Engineer: The target is an MPN domain-containing protein, and the site centres on its leucine-rich N-terminal helix and the surface nearby. The binder is a two-helix minibinder of 66 residues.

Target sequence: MRAFLLFLLKLSRRYLIKDTVKVTGAQDVMPLLVDIADKKQEHFVCISLNGAHEVIEKRIATIGLVDRSPVHPREVYADVISDRAAAVIFAHNHPSGDLKPSNSDLKIHEQLTEAGKILGLRILDHIIVTKKGYFSFQEAGLIG

Starting binder: SIEGMSMAQLIALLIRIMFALERAKYRMERARRAGDRRAYYRARRQQRRLKPMLRRVRSRLIQMLQ

Backbone model:
Amino acid sequence: MRAFLLFLLKLSRRYLIKDTVKVTGAQDVMPLLVDIADKKQEHFVCISLNGAHEVIEKRIATIGLVDRSPVHPREVYADVISDRAAAVIFAHNHPSGDLKPSNSDLKIHEQLTEAGKILGLRILDHIIVTKKGYFSFQEAGLIG
Amino acid sequence: SIEGMSMAQLIALLIRIMFALERAKYRMERARRAGDRRAYYRARRQQRRLKPMLRRVRSRLIQMLQ
Repeated sequence: MRAFLLFLLKLSRRYLIKDTVKVTGAQDVMPLLVDIADKKQEHFVCISLNGAHEVIEKRIATIGLVDRSPVHPREVYADVISDRAAAVIFAHNHPSGDLKPSNSDLKIHEQLTEAGKILGLRILDHIIVTKKGYFSFQEAGLIG
Repeated sequence: SIEGMSMAQLIALLIRIMFALERAKYRMERARRAGDRRAYYRARRQQRRLKPMLRRVRSRLIQMLQ
């Protein structure tokens, strides 16, 4: 009985000690983005992180990011705030396969950056992903 | 409440919570692959509710072993 209980306690511990993703660069985020890399519609994703830069949660904020399907800062940041995040990473795919940020991508990034400053949340990166690879705003010097 | 539960009841509850957490993990994975935002958040909310319960049950069982 005691040995069985000790085994169950050891086994159950796994659900409380998460192998969390600690982010030091874009390459650490890529396993979380594999599921959107080849999607036919644009998926905009926010990744909430704690003060140690460990992933709390990944959420799909919008699907179908056409020129008139806006990404609203209040909707994106509502979930980030609910997660009690200290930092955030944004990501989205390009169904075209092109990694270059569009003018719309840059505009949305500016809006989210301004909202993040007001909310006291650090944006660590914005990653565009395709089947070919990724484009990192942080690596390109666009995070500021 | 868990304070009034026997060791046998707590073990049964522990096992049920573990199965529920596995089910939530499977549902989150499936929803993520399908791009089903609503199903993903529903399963995530269940996971977030279950983990504190798991902690409490484990703590009580550990206490009973002392």

Analyst: All structures and binding effects here are inferred by computation, not measured. At the start, both binder helices lie against that N-terminal helix, covering target L5, L8, L9, Y15 and L16 with mostly nonpolar side chains.

Engineer: The first step makes R37→F, R38→Q, Y40→F and Y41→K in binder helix 2. R37 grazes target A61, Y41 hydrogen-bonds to the backbone of target I60, and the other two have no steady partner. Should I consider this a downgrade?

Analyst: No, a predicted upgrade, and it becomes the best design so far. The pose shifts. Binder F37 settles against target M30, A37, V129 and T130, and F40 against target M30, P31 and V34. K41 meets target V34 and forms a salt bridge with D38, while Q38 stays free. Binder R32 also gains target P31, and R44 pairs with target D35. Covering a second hydrophobic patch probably helps, though this step cannot apportion the credit.

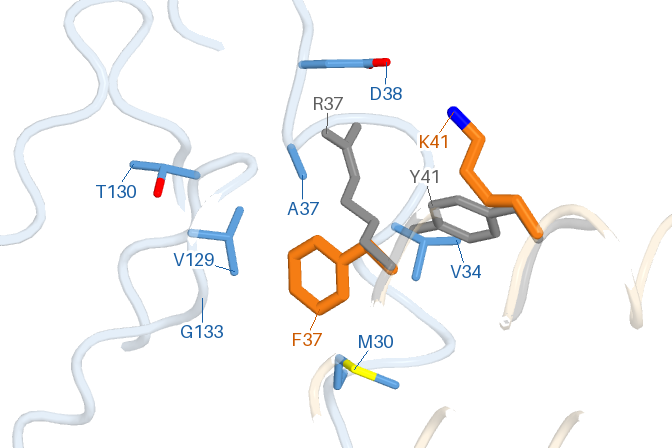
R37→F and Y41→K near target M30, V34, A37, D38 and V129, with the old binder laid onto the new pose, old side chains gray, new ones orange and target residues blue. Throughout, dashed lines are the polar contacts of just the one model drawn; a bond that most other predictions lack is treated as absent in the text.

Engineer: I'm thinking about K51→R on that new design. The lysine rests on target L16 and hydrogen-bonds to the backbone of Y15. Worth it?

Analyst: Not for binding; no change is expected. Arginine makes the same contacts, so either long, positive side chain seems to serve. K51 stays.

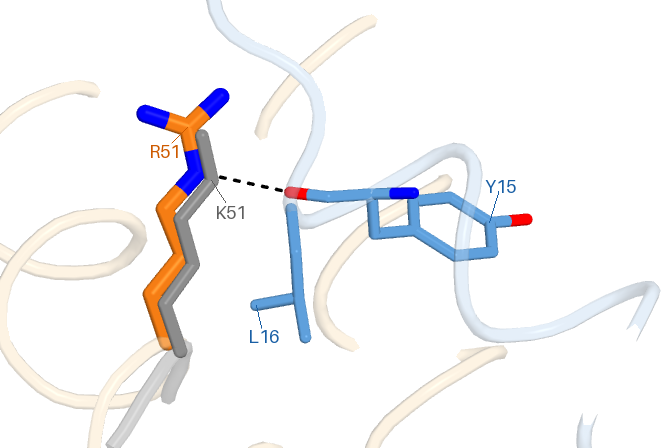
K51→R beside target Y15 and L16.

Engineer: Take F40→V, L54→V, R55→W and L61→V together. F40 covers target M30, P31 and V34, L54 and R55 touch target L16, and L61 touches target L5 and L9. Would ordering this give me a better binder?

Analyst: No, a worse one by prediction, and it is dropped. No reliable pose emerges, so the new contacts are unknown. The shorter valines may leave gaps, and tryptophan may crowd its neighbours, but no single mutation can be blamed.

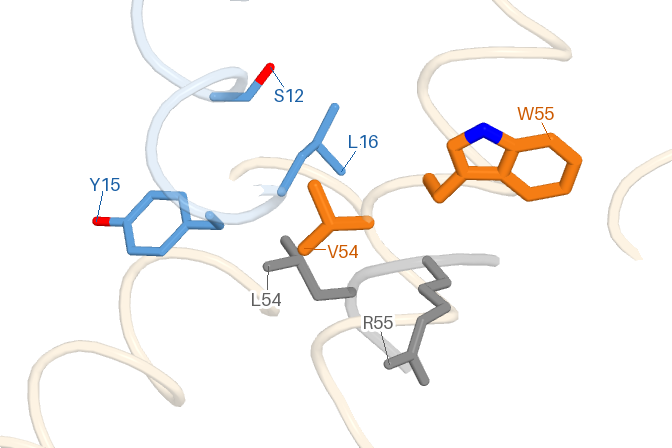
L54→V and R55→W near target S12, Y15 and L16.

Engineer: Next come L21→V, F37→Y, F40→W and L65→R. L21 lies against target Y15, the phenylalanines share the patch around target M30, and L65 meets target R2, L5 and L6. Say what these do to the interaction.

Analyst: They are predicted to loosen it and are not kept. The binder cannot be placed with confidence. Larger rings might fit the patch poorly, or arginine might be repelled by target R2, but both ideas are conjecture.

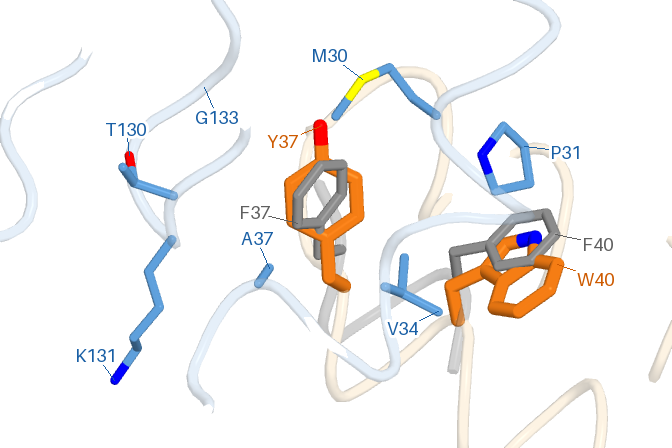
F37→Y and F40→W near target M30, P31, V34 and A37.

Engineer: Consider L21→F, R32→T, R55→H and R58→P. L21 touches target Y15, and R55 target L16. R32 pairs with target D28 and touches P31. R58 lies along target L9, S12 and R13, hydrogen-bonding to S12 and the L9 backbone. Is this a downgrade from the best design so far?

Analyst: No, essentially a lateral move in the predictions, and it is not adopted. F21, T32 and H55 still touch target Y15, P31 and L16 respectively, but the salt bridge goes, and P58 only skims target L9 and S12. Binder L54, I62 and L65 lose target L16, L9 and R2 respectively. Meanwhile, binder L14 gains target S12, M18 gains target L8, and K25 pairs with target D19. Proline tends to disrupt helices, so gains along helix 1 may be offsetting a disturbed helix 2.

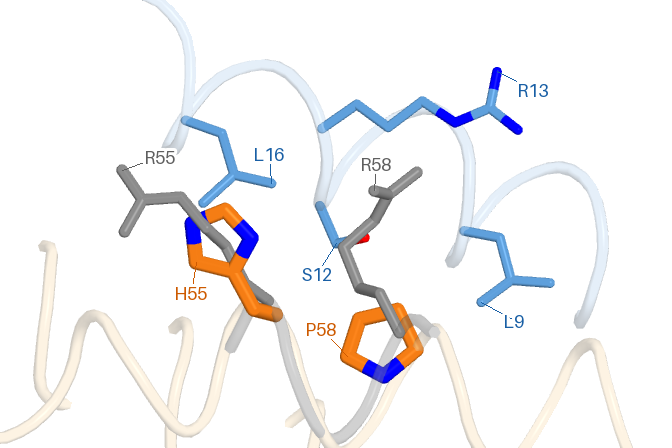
R58→P and R55→H near target L9, S12, R13 and L16.

Engineer: What about I11→V, in helix 1, where isoleucine sits against target L5? Is it worthwhile?

Analyst: Not for binding, which is expected to stay level, so I11 remains. Valine, a carbon shorter, just brushes target L5 and L8. Perhaps little is lost because binder M7, L61 and L65 also cover target L5.

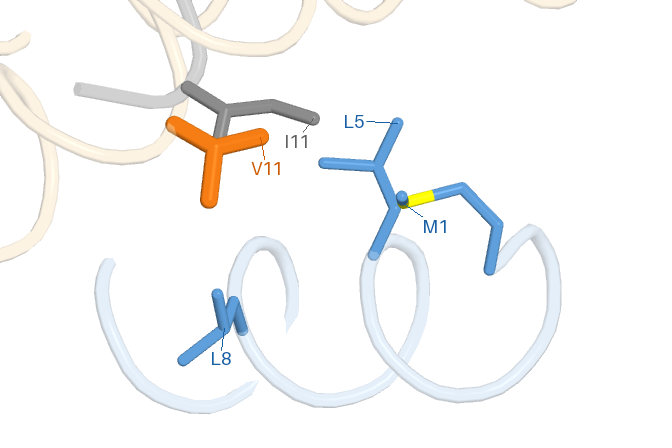
I11→V near target M1, L5 and L8.

Engineer: Suppose I order I11→R, F40→L, K51→R and L61→Y. I11 touches target L5, F40 the patch around target P31, K51 target Y15 and L16, and L61 target L5 and L9. Do I get a better binder than I have now?

Analyst: No, a worse binder is predicted, with no trustworthy pose, and the set is discarded. K51→R was neutral alone, which points toward the others. A charge or a bulky polar ring beside target L5 could be costly, as could losing the ring at binder position 40.

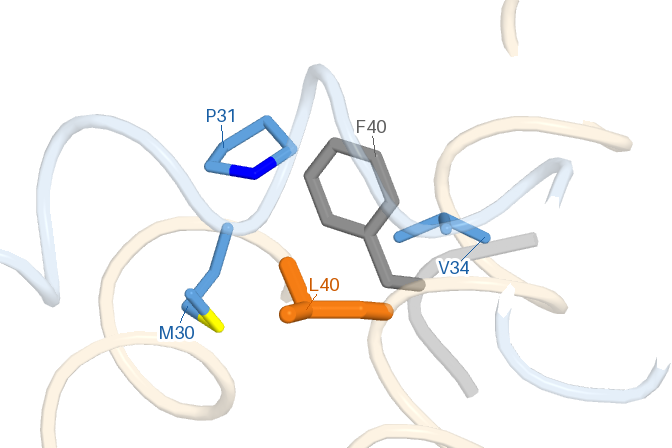
F40→L beside target M30, P31 and V34.

Engineer: Tell me what R58→L alone does. That arginine contacts target L9, S12 and R13, with hydrogen bonds to S12 and the L9 backbone.

Analyst: It loosens the modelled interaction, so R58 stays. Leucine still reaches target L9 and R13, but its side chain cannot hydrogen-bond, and binder I62 loses target L9. Those polar bonds probably help seat helix 2. Proline also lacked them without a net penalty, but it came with other mutations and new helix 1 contacts that may have compensated.

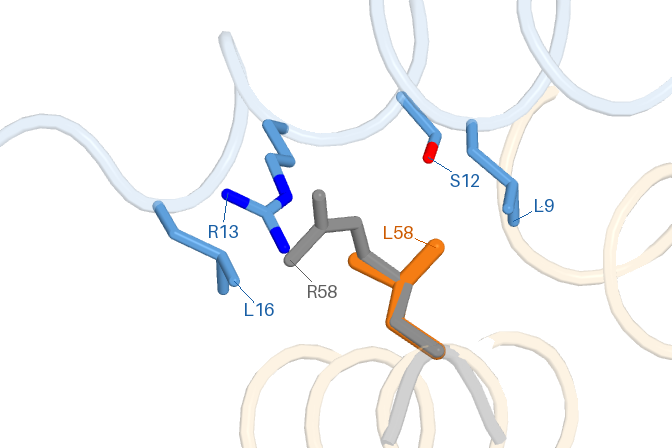
R58→L near target L9, S12, R13 and L16.

Engineer: Binder R44 touches target V34, hydrogen-bonds to the P31 backbone and forms a salt bridge with D35. Should R44→L count as a downgrade?

Analyst: No, it is computed to be about equal, and is not carried forward. Leucine finds no lasting contact, and binder R32 loses target P31. The arginine's polar contacts apparently bring little net benefit, perhaps because water competes well for them.

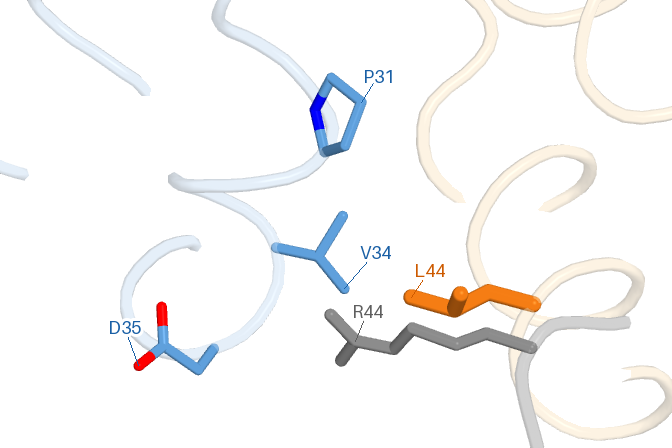
R44→L near target P31, V34 and D35.

Engineer: I'm weighing L65→Q, near the binder's C-terminus, where leucine meets target R2, L5 and L6. Worth making?

Analyst: Not for binding; no change is predicted, and L65 is retained. Glutamine only grazes those residues and target L9, while binder F37 loses target T130. Helix ends often fray, which may be why close packing matters little here.

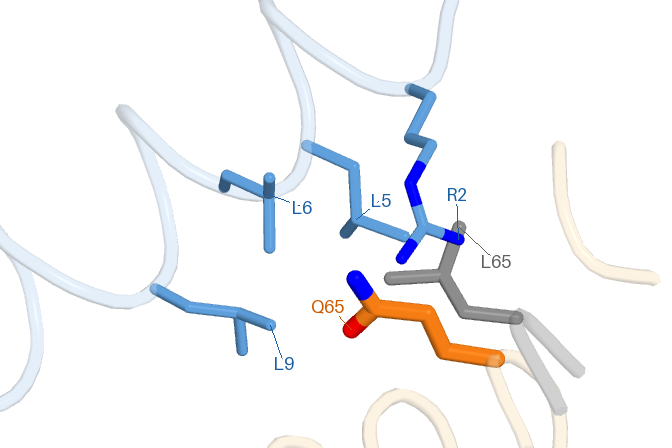
L65→Q near target R2, L5, L6 and L9.

Engineer: Would ordering R44→Y give me a better binder? It replaces the same arginine that contacts target P31, V34 and D35.

Analyst: Yes, a better one is predicted, and it is now the best design so far. Tyrosine lies against target P31 and V34. Binder Q38 gains target K132, K41 hydrogen-bonds to the backbone of target K131, and R45 reaches target V34, although R32 loses target P31 and F37 loses target T130. Aromatic rings sit well on proline, and this one plausibly covers nonpolar surface that leucine could not reach.

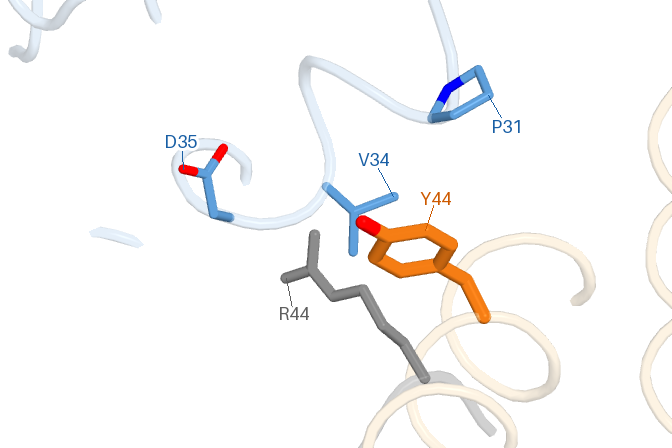
R44→Y near target P31, V34 and D35.

Engineer: With Y44 in place, binder R32 in helix 1 has a salt bridge to target D28. Say what R32→K does to the interaction.

Analyst: It is predicted to tighten it, making this the best design so far. Lysine keeps the salt bridge and adds contact with target Q27. The charge is unchanged, so the slimmer side chain may simply fit this edge better.

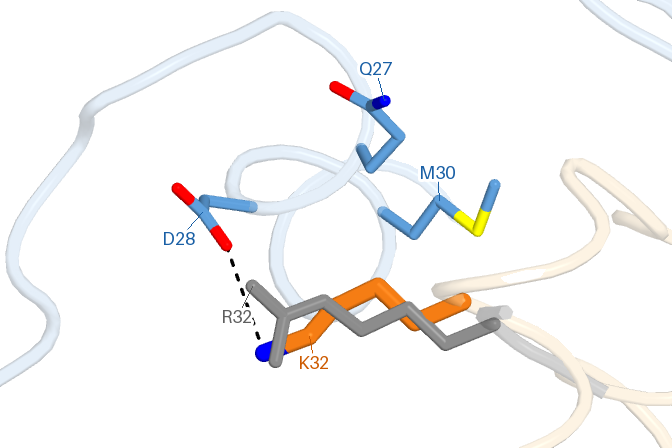
R32→K near target Q27, D28 and M30.

Engineer: Binder F37 now sits among target M30, V34, A37, V129, G133 and Y134. Is F37→I a downgrade?

Analyst: Yes, a large predicted downgrade, so F37 stays. Isoleucine holds only target M30 and G133. Binder Q38 loses target K132, K41 loses its bond to target K131, and Y44 loses target P31. Being hydrophobic seems insufficient: a shorter, branched side chain probably cannot fill this pocket and keep its neighbours seated.

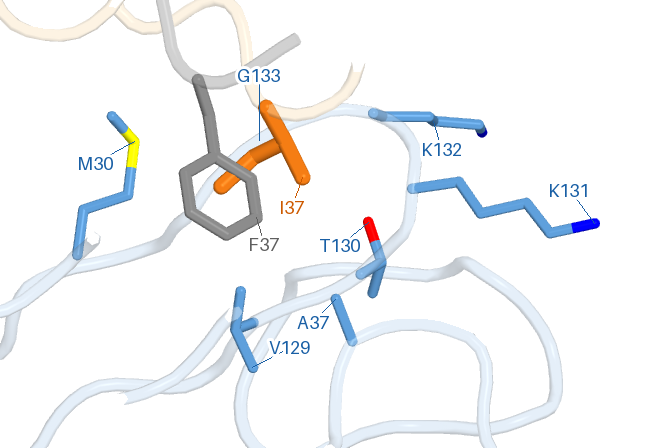
F37→I near target M30, A37, V129 and G133.

Engineer: I'm thinking about F19→K in helix 1. That phenylalanine has no regular contact with the target. Worth it?

Analyst: Not for binding; the prediction is about the same, and F19 remains. Lysine finds no partner either, as fits a position outside the interface.

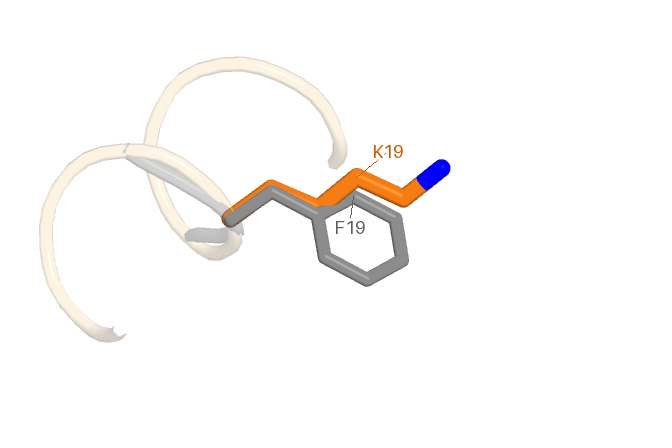
F19→K, with no target residue close enough to be drawn.

Engineer: Would I11→V give me a better binder on the present design? The isoleucine still rests on target L5.

Analyst: No, an equivalent one is expected, and I11 is kept. Valine again makes only glancing contact with target L5 and L8, suggesting that this position tolerates a small trim in either background.

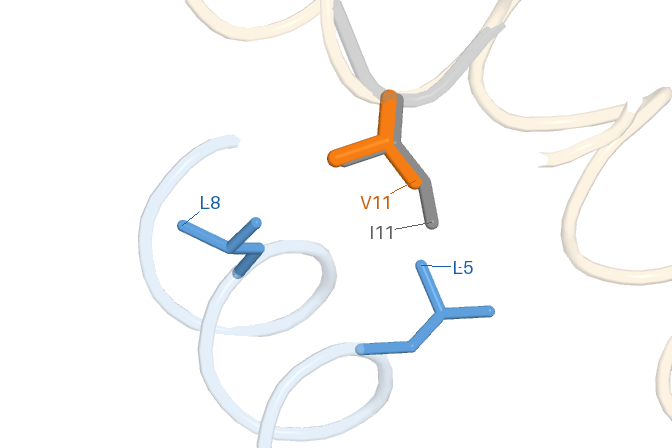
I11→V beside target L5 and L8.

Engineer: Describe the effect of F37→Y by itself. It adds a hydroxyl to the ring lodged between target M30, V129 and Y134.

Analyst: It greatly loosens the predicted interaction and is rejected. Tyrosine touches target M30 and K131 but loses the rest of the pocket. Binder Q38, F40 and Y44 lose target K132, M30 and P31 respectively. The hydroxyl probably lacks room or is costly to bury, displacing the ring. That may also have contributed in the earlier combined step containing this mutation.

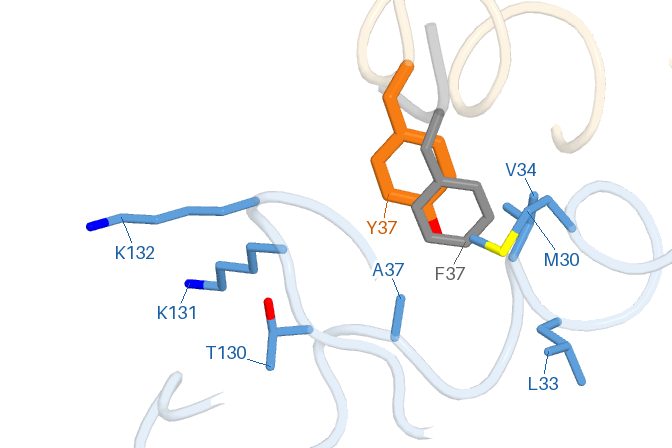
F37→Y near target M30, V34, A37 and K131.

Engineer: Binder E22, in helix 1, leans on target Y15 and hydrogen-bonds to it. Should I regard E22→D as a downgrade?

Analyst: No, a sideways move by prediction, so E22 stays. Aspartate preserves both contacts, and its shorter reach appears sufficient to bring a carboxylate to the tyrosine.

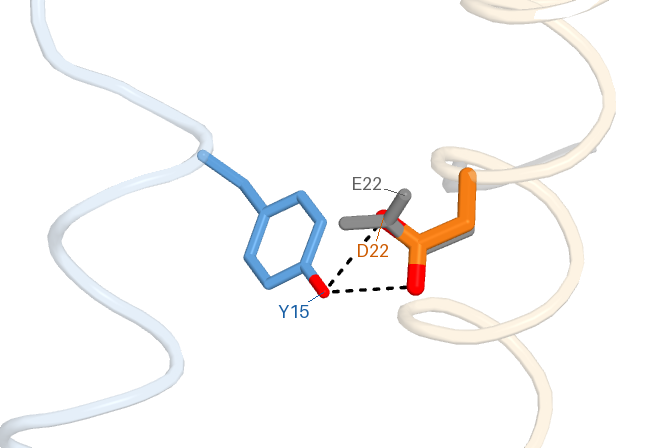
E22→D beside target Y15.

Engineer: How about F37→R? It puts the starting residue back where phenylalanine contacts target M30, V34, A37, V129, G133 and Y134. Worth trying?

Analyst: Probably not; binding is predicted to fall steeply, and F37 is retained. Arginine touches only target Y134, while binder K32, Q38 and F40 lose target Q27, K132 and V34 respectively. A charged group likely avoids this largely nonpolar pocket. Reverting it alone supports phenylalanine as an important part of the first step's gain.

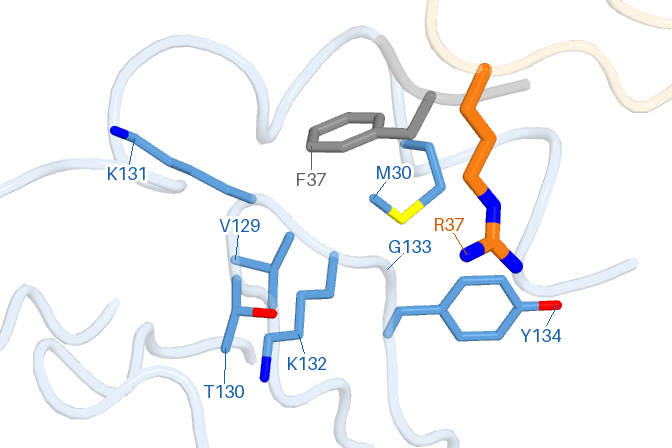
F37→R near target M30, V129, G133 and Y134.

Engineer: Would ordering K51→R improve on the best design so far? The lysine still touches target L16 and bonds to the Y15 backbone.

Analyst: No, the modelled binder is equivalent, and K51 stays. Arginine reproduces both contacts, while binder L54 loses target Y15. The two basic residues again look interchangeable here.

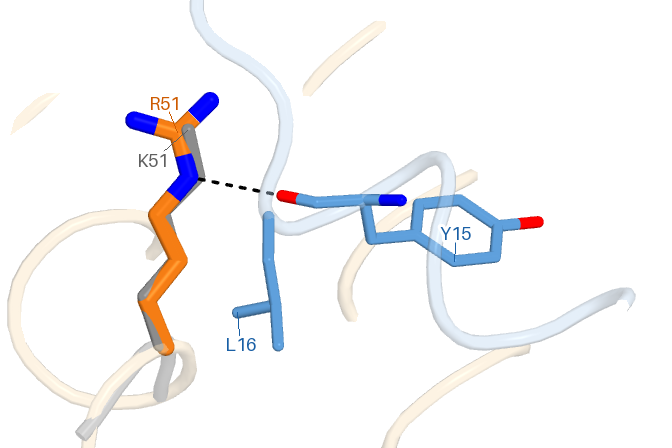
K51→R next to target Y15 and L16.

Engineer: Which design comes out best overall?

Analyst: The one carrying R32→K, R37→F, R38→Q, Y40→F, Y41→K and R44→Y. It is predicted to bind far better than the start, with a confidently modelled interface.

Final binder: SIEGMSMAQLIALLIRIMFALERAKYRMERAKRAGDFQAFKRAYRQQRRLKPMLRRVRSRLIQMLQ

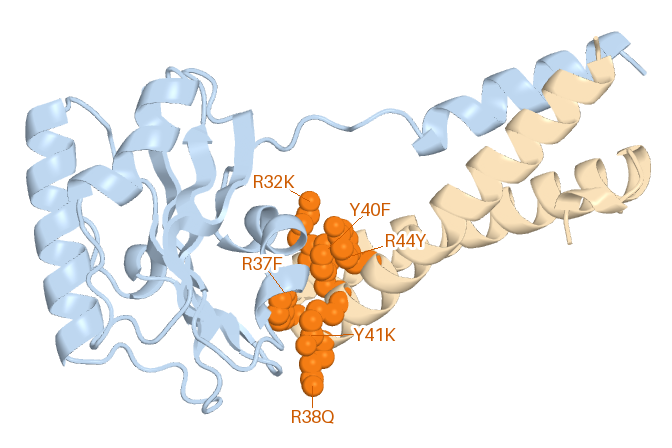
The whole final complex, with the target pale blue, the binder pale orange and side chains that differ from the start as orange spheres.

Engineer: So what does this target want from a binder?

Analyst: The predictions favor covering two surfaces. Along the target's N-terminal helix, that means a nonpolar binder face including I11, L14, I15, M18, L21, L54 and L61, with R58 hydrogen-bonding to target S12 and the L9 backbone. Either acid serves at binder position 22, and lysine or arginine at 51.

On the patch around target M30, V34 and V129, the strongest preference is for phenylalanine at binder position 37. Tyrosine is favored at 44, over target P31 and V34, and lysine at 32, beside target Q27 and D28. Binder F40 adds nonpolar cover and K41 pairs with target D38, though neither was changed alone.

The predictions argue most against isoleucine, tyrosine or arginine at binder position 37, and also against leucine at 58. Every combination replacing F40 fares worse, though the cause is not isolated. There is more freedom at binder positions 19 and 65, and for a small trim at 11, where the mutations tried leave predicted binding about the same.